Engineer: Which surface does this minibinder cover on its target, a MepB family protein from Myroides?

Target sequence: MQIYLNHLQANVSISNPMTPLTELSPIHEKNEYNAHTFKIGEKKVIYRQAKITPKKIGLFVAIWKRNKQGITQPYQTDDAFDFMMISVQTDKCNGYFLFPKEVLGSLGIISTNNKEGKRGMRVYPTLETDMNKQALKTYHSQISFFHVVK

Starting binder, 65 residues: MISFKEYAKKMGYSEKEIELLEILYSAYDRSVNEGDSAAPRLLASYSDEDFNFAFEVFEDYFDSQ

Predicted starting complex, target first:
Amino acid sequence: MQIYLNHLQANVSISNPMTPLTELSPIHEKNEYNAHTFKIGEKKVIYRQAKITPKKIGLFVAIWKRNKQGITQPYQTDDAFDFMMISVQTDKCNGYFLFPKEVLGSLGIISTNNKEGKRGMRVYPTLETDMNKQALKTYHSQISFFHVVK
Amino acid sequence: MISFKEYAKKMGYSEKEIELLEILYSAYDRSVNEGDSAAPRLLASYSDEDFNFAFEVFEDYFDSQ
């Protein structure tokens, strides 16, 4: 986790690279997806580490929350966050996606006024030869938000 | 266009895994489509790990349709 947070802090697109990273806090589902929240300056970030799964290409990440009644739901546009950060580590790739909230809305990942979001998603950090048309479309929708970490 | 159960069998999930997936799939569907039902209480009794597993399979199933 720390290498991705260090890279994010160094790459904040403001004139001051000393922007503080504060309020780093684990979330209950952290064991599988290393779930955290934090702030960078005044921006609130939801952090997850995506997983390689045995049955399908791409990495999977859980992106759900519990409401006050303990029931699972997608994140939504009026939730108090600015970015979703999804780290990935494979034999071929090491880095993270940084999705602005508005992009997550346009991709149908978080709930909007007329469409329920998702409780998990696949991310594709690299092109693979066995990707179907849907996986390729998803890759192209995500890759401009990807940051390589050495 | 196959059913969720047919999909889970095709993908090679165990009988125990399919049993869990079917319970959560039915409860999820009732919660979404029927509002305030007994399903919210049932859903609250399962672990975060159970839901992480189920949502992986659900999202893969939806993408396959």

Analyst: It lies across strands bearing the target's Phe60, Trp64, Arg66, Ile71 and Arg122, bordered by loops carrying Glu32, Lys55, Lys56, Lys118 and Arg119. The binder's fourth helix supplies most of the contacts. Every structure and binding effect we discuss is computed, not measured.

Engineer: What does D48W+E56F do to the binder?

Analyst: Predicted affinity falls sharply. In the parent, meaning the best design so far, Asp48 and Glu56 on the fourth helix form salt bridges with the target's Arg66 and Arg122, respectively. Aromatic rings cannot keep those bridges, but the variant has no reliable pose, and neither substitution can be blamed alone.

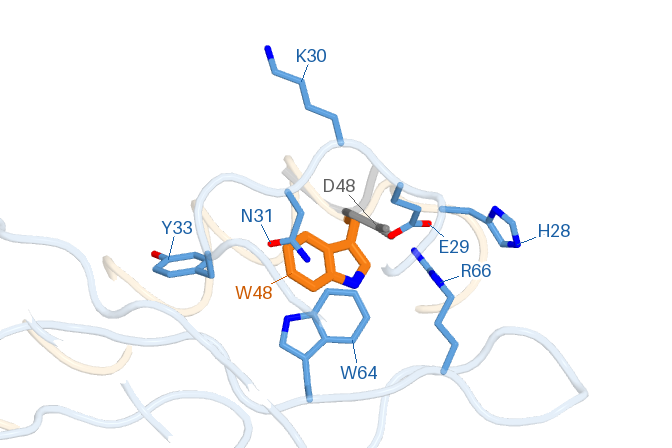
D48W near target Glu29, Trp64 and Arg66, with the old side chain gray, the new one orange and target residues blue. Here and below, any dashes link polar atoms that lie close in one sampled model; the description keeps to bonds found in a majority of the models.

Engineer: And E56M by itself?

Analyst: Predicted binding is much stronger, and this becomes the parent. Met56 gives up the bridge to target Arg122 but still rests against target Thr53 and Phe60. Binder Glu59 also leaves Phe60 and pairs with target Lys118. A flexible, uncharged chain probably suits this partly nonpolar patch better than a carboxylate, which is costly to remove from water.

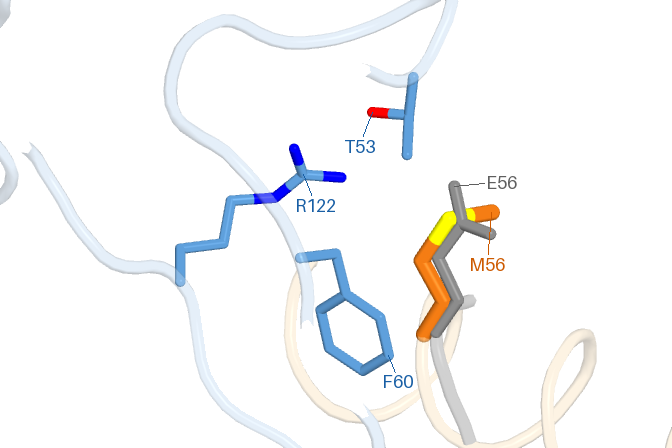
E56M beside target Thr53, Phe60 and Arg122.

Engineer: With Met56 in place, how does D60W fare?

Analyst: It ranks far lower. Binder Asp60, a turn along the same helix, bridges to both Lys56 and Arg122 of the target. Tryptophan removes that charge and adds bulk, which may be why no dependable placement emerges.

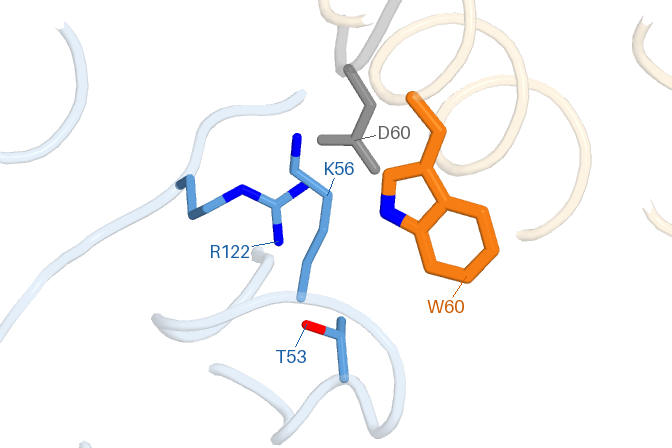
D60W with target Thr53, Lys56 and Arg122.

Engineer: What about E49F+D63L?

Analyst: That pair is expected to reduce affinity greatly. Binder Glu49 only grazes the target, while Asp63 pairs with target Lys56 and touches Gln134. Neither hydrophobic replacement finds a steady partner, and the binder shifts, losing packing against target Glu32, Ile71 and Thr72. The lost bridge may contribute, though it isn't isolated here.

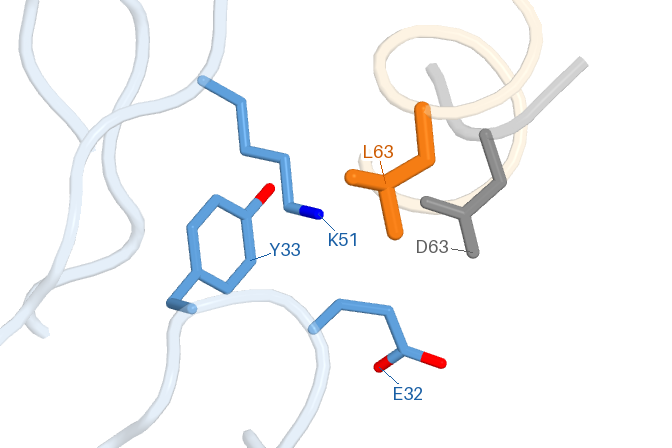
D63L with the old binder laid onto the new pose, showing target Glu32, Tyr33 and Lys51.

Engineer: How does Y28F+P40A+N52D compare?

Analyst: It scores below the parent. In the binder's second helix, Phe28 keeps tyrosine's packing on target Arg119; in the third, Ala40 hardly reaches target Ile71, where proline sat. Binder Asn52 hydrogen-bonds to target Glu32 and Trp64, whereas Asp52 keeps only the Trp64 bond and sets a negative charge beside Glu32. Repulsion is a plausible contributor, and the bridges from binder Glu59 and Asp63 also disappear.

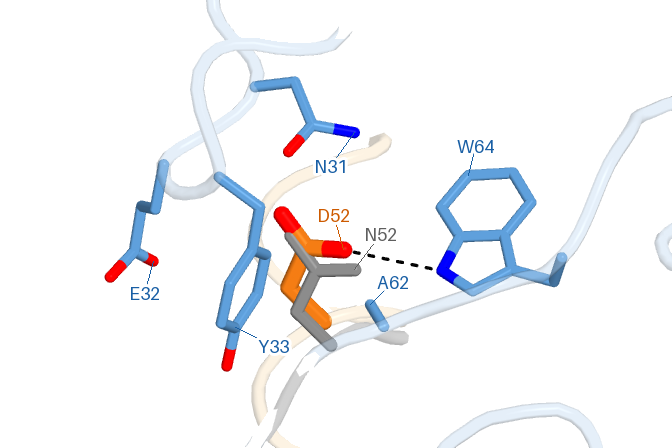
N52D among target Glu32, Tyr33 and Trp64.

Engineer: What happens with Y13L?

Analyst: Predicted binding is much weaker. Tyr13, in the loop after the binder's first helix, lies against target Lys55. A flat ring may support the lysine's long chain better than leucine can, although the variant's pose is too uncertain to confirm that.

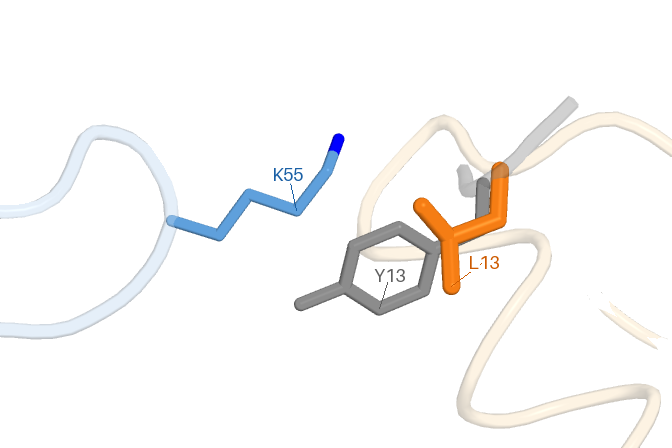
Y13L near target Lys55, with the variant laid onto the parent's pose.

Engineer: And M56Y?

Analyst: Predicted affinity falls steeply. Binder Met56 fits against target Thr53 and Phe60, while the tyrosine variant has no trustworthy pose. I infer that a large, rigid ring is hard to accommodate there.

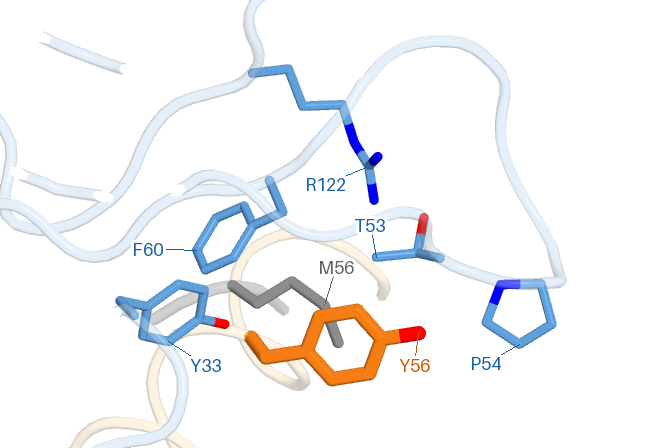
M56Y with target Thr53, Phe60 and Arg122.

Engineer: Where does E59Q rank?

Analyst: Lower than the parent. Binder Glu59, on the fourth helix, contacts target Lys118 and Gly120 and forms a salt bridge with the lysine. Glutamine keeps only the lysine packing, and binder Phe55 loses touch with target Trp64 and Thr72. Since glutamate and glutamine are similar in size, the charge probably matters.

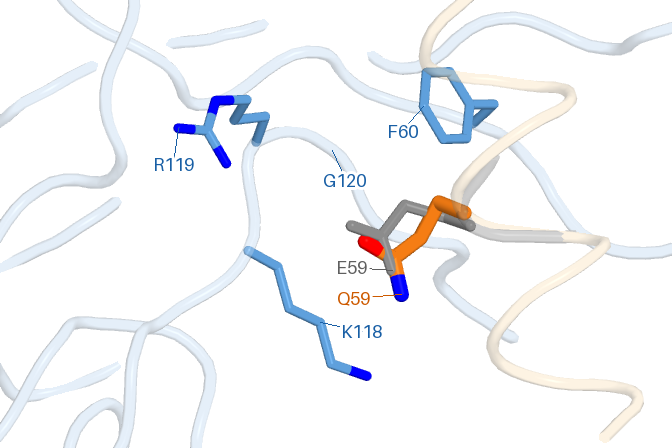
E59Q beside target Lys118, Arg119 and Gly120.

Engineer: What does D48Q+M56S give?

Analyst: Far weaker predicted binding. Gln48 lacks the charge that pairs binder Asp48 with target Arg66, and Ser56 is probably too short to cover target Thr53 and Phe60 as methionine does. With the complex poorly defined, either loss could be responsible.

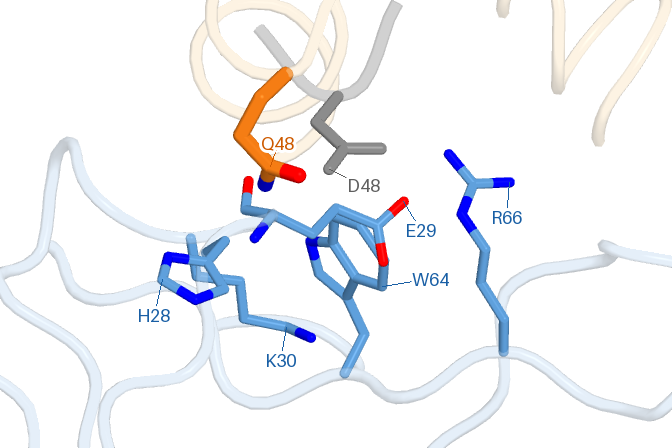
D48Q near target Glu29, Trp64 and Arg66.

Engineer: How about E49P+F55D?

Analyst: It scores far below the parent. Binder Phe55, in the middle of the fourth helix, nestles against target Trp64, Thr72 and Arg119. Asp55 gains a salt bridge to Arg119 but abandons the other two, and binder Phe51 also comes off Trp64. Pro49 remains peripheral, though proline can disturb a helix. The new bridge apparently cannot offset the combined changes.

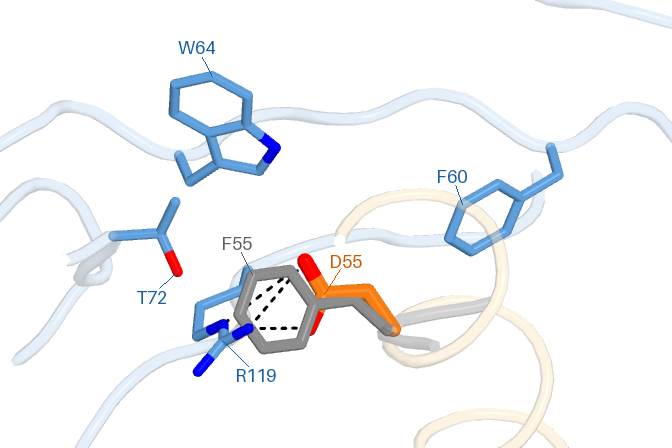
F55D with target Trp64, Thr72 and Arg119.

Engineer: And E49D+F55W+D60F?

Analyst: Together they are expected to reduce affinity substantially. Binder Asp49 sits near the like-charged target Glu32, and Trp55 retains only Arg119 of phenylalanine's target partners. The binder's new Phe60 touches target Thr53, Lys56 and Arg122, but the aspartate's salt bridges are gone. Any of these could outweigh the added packing.

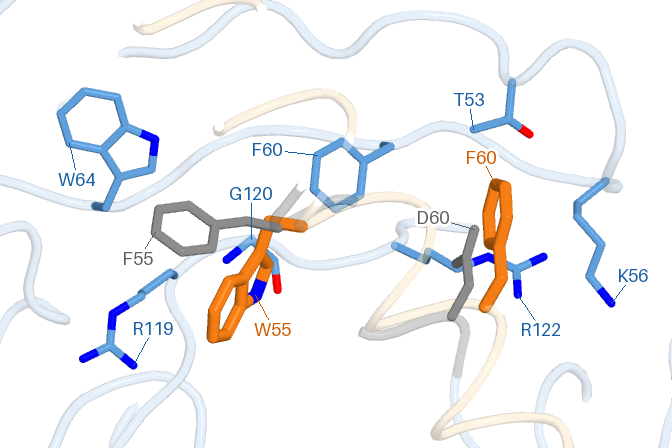
F55W+D60F among target Lys56, Trp64, Arg119 and Arg122.

Engineer: What is the outcome for F55I+M56F?

Analyst: A large fall in predicted affinity. Binder Phe56 meets target Thr53 and Phe60, as methionine does, but Ile55 holds only target Arg119, losing Trp64 and Thr72. The binder's third helix gains contacts while its Tyr13 leaves target Lys55. Both positions stay hydrophobic, so shape seems to matter in at least one.

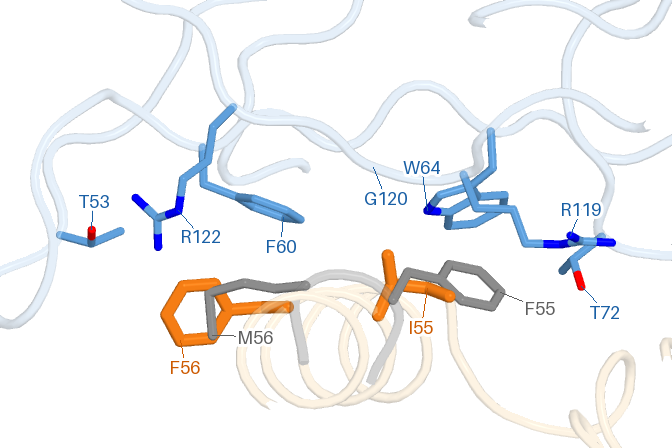
F55I+M56F with target Thr53, Phe60, Trp64 and Arg119.

Engineer: How does D48F+F51H+D60K do?

Analyst: It ranks much lower. It removes the binder aspartates that pair with target Arg66, Lys56 and Arg122, and puts a more polar ring where Phe51 meets target Trp64 and Thr72. Binder Lys60 might also repel its positive neighbors on the target, but there is no credible pose to inspect.

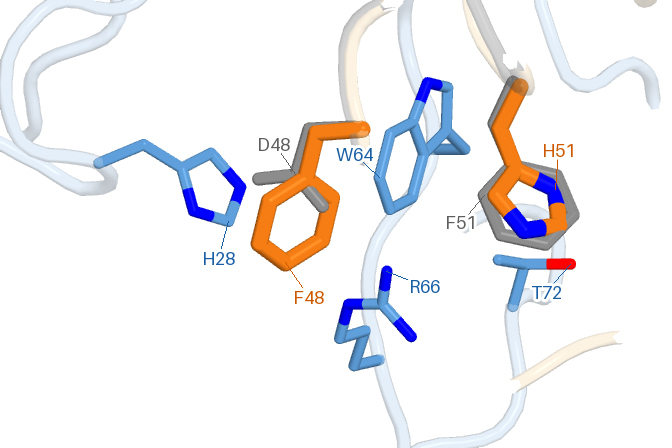
D48F+F51H near target Trp64, Arg66 and Thr72, with the variant laid onto the parent's pose.

Engineer: What about V32A+N52D+D63N?

Analyst: Predicted binding is far weaker. Binder Val32, on the second helix, brushes target Glu116 and Arg119, and alanine makes no lasting contact. Asp52 again faces the negative target Glu32. Asn63 still touches target Gln134, but target Lys56 loses its bridges to binder positions 60 and 63. Poorer charge matching is a reasonable reading of the whole set.

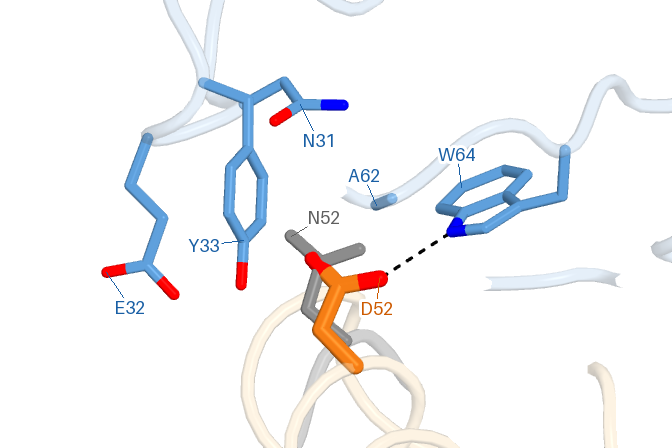
N52D beside target Glu32, Tyr33 and Trp64.

Engineer: And F55Y+M56F+D63S?

Analyst: That scores far below the parent. Binder position 55 gains a hydroxyl where phenylalanine meets target Trp64, position 56 gains a rigid ring, and position 63 loses the charge that pairs with target Lys56. The variant cannot be placed with confidence, so contacts don't separate these effects.

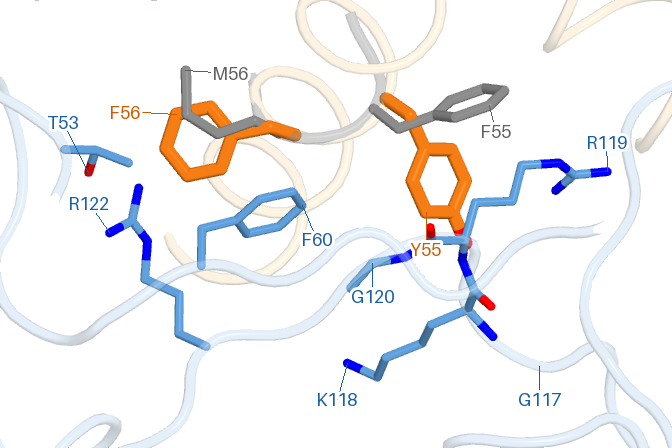
F55Y+M56F near target Thr53, Phe60 and Arg119, with the variant laid onto the parent's pose.

Engineer: What does M56Q do?

Analyst: Predicted affinity is essentially unchanged, and the parent keeps Met56. Glutamine covers the same target Thr53 and Phe60, and binder Glu59 regains contact with that ring. Since glutamine resembles the original glutamate without its charge, methionine's advantage probably comes more from being neutral, slender and flexible than from being hydrophobic.

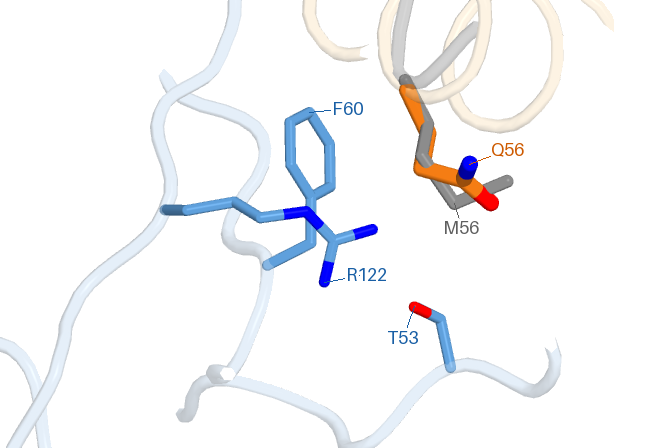
M56Q with target Thr53, Phe60 and Arg122.

Engineer: How does D48P+F51L fare?

Analyst: It is expected to enhance affinity, and both substitutions join Met56 in the parent. Binder Pro48 touches target Glu29, giving up aspartate's Trp64 contact and Arg66 bridge. Leu51 keeps phenylalanine's contact with target Trp64 but not Thr72, and binder Ala44 gains a backbone hydrogen bond to Arg66. Proline is often tolerated near the start of a helix, as here, but the contacts don't readily explain the gain.

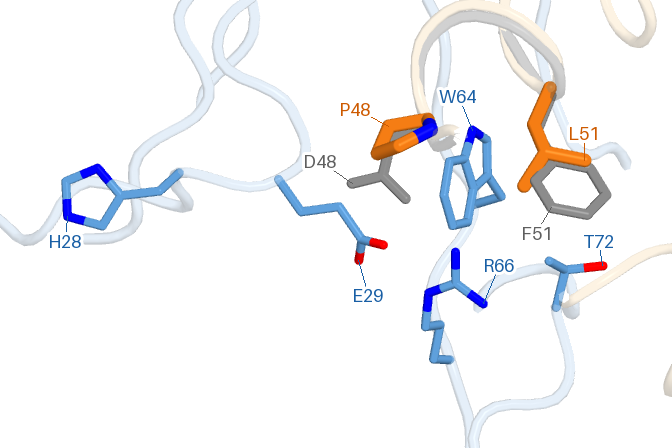
D48P+F51L among target Glu29, Trp64, Arg66 and Thr72.

Engineer: And P40A+R41Q+P48D on that parent?

Analyst: Predicted affinity rises, and all three are kept. Back at binder position 48, aspartate trades proline's contact with target Glu29 for Trp64 packing, the Arg66 bridge and a hydrogen bond to His28. In the third helix, Ala40 maintains proline's contact with target Ile71, and Gln41 settles against that residue, which arginine only skimmed. Binder Tyr46 also gains a backbone hydrogen bond to Arg66. These contacts plausibly help, but no single substitution can take the credit.

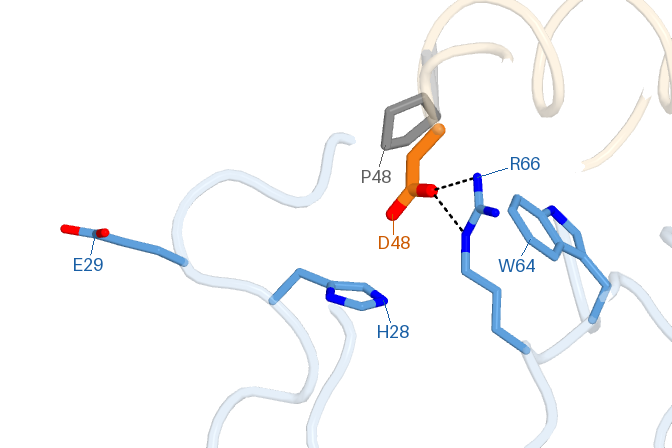
P48D with target His28, Glu29, Trp64 and Arg66.

Engineer: Which design ranks highest overall?

Analyst: That one, which differs from the start by P40A+R41Q+F51L+E56M. Its predicted binding is much stronger than the starting binder's, and its interface is modelled with confidence.

Final sequence: MISFKEYAKKMGYSEKEIELLEILYSAYDRSVNEGDSAAAQLLASYSDEDLNFAFMVFEDYFDSQ

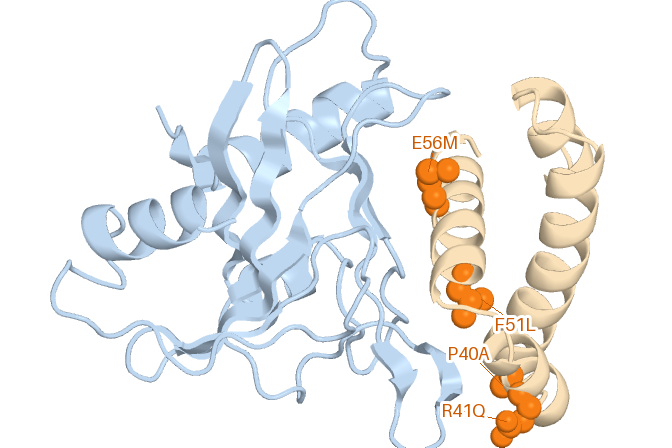
The whole final complex, with the target pale blue, the binder pale orange and side chains that differ from the start as orange spheres.

Engineer: So what does this target want from a binder?

Analyst: The predictions favor a fourth helix with an uncharged center flanked by acids. In the center, they favor Phe55 against target Trp64, Thr72 and Arg119, a nonpolar residue such as Leu51 on Trp64, and methionine or glutamine at 56 against target Thr53 and Phe60. Binder Asn52 offers a neutral amide to target Glu32 and Trp64.

On the flanks, they favor Asp60 facing target Lys56 and Arg122, and Glu59 near target Lys118. Asp48 suits target Arg66, though the proline variant suggests that bridge is dispensable. Beyond this helix, the best design keeps Tyr13 on target Lys55 and sets Ala40, Gln41 and Ala44 against target Ile71.

Single substitutions argue against glutamate or tyrosine at binder position 56, tryptophan at 60, glutamine at 59 and leucine at 13. Aspartate at 52 and replacements of Phe55 or Asp63 also look unfavorable, with less certainty because they appear only in combinations.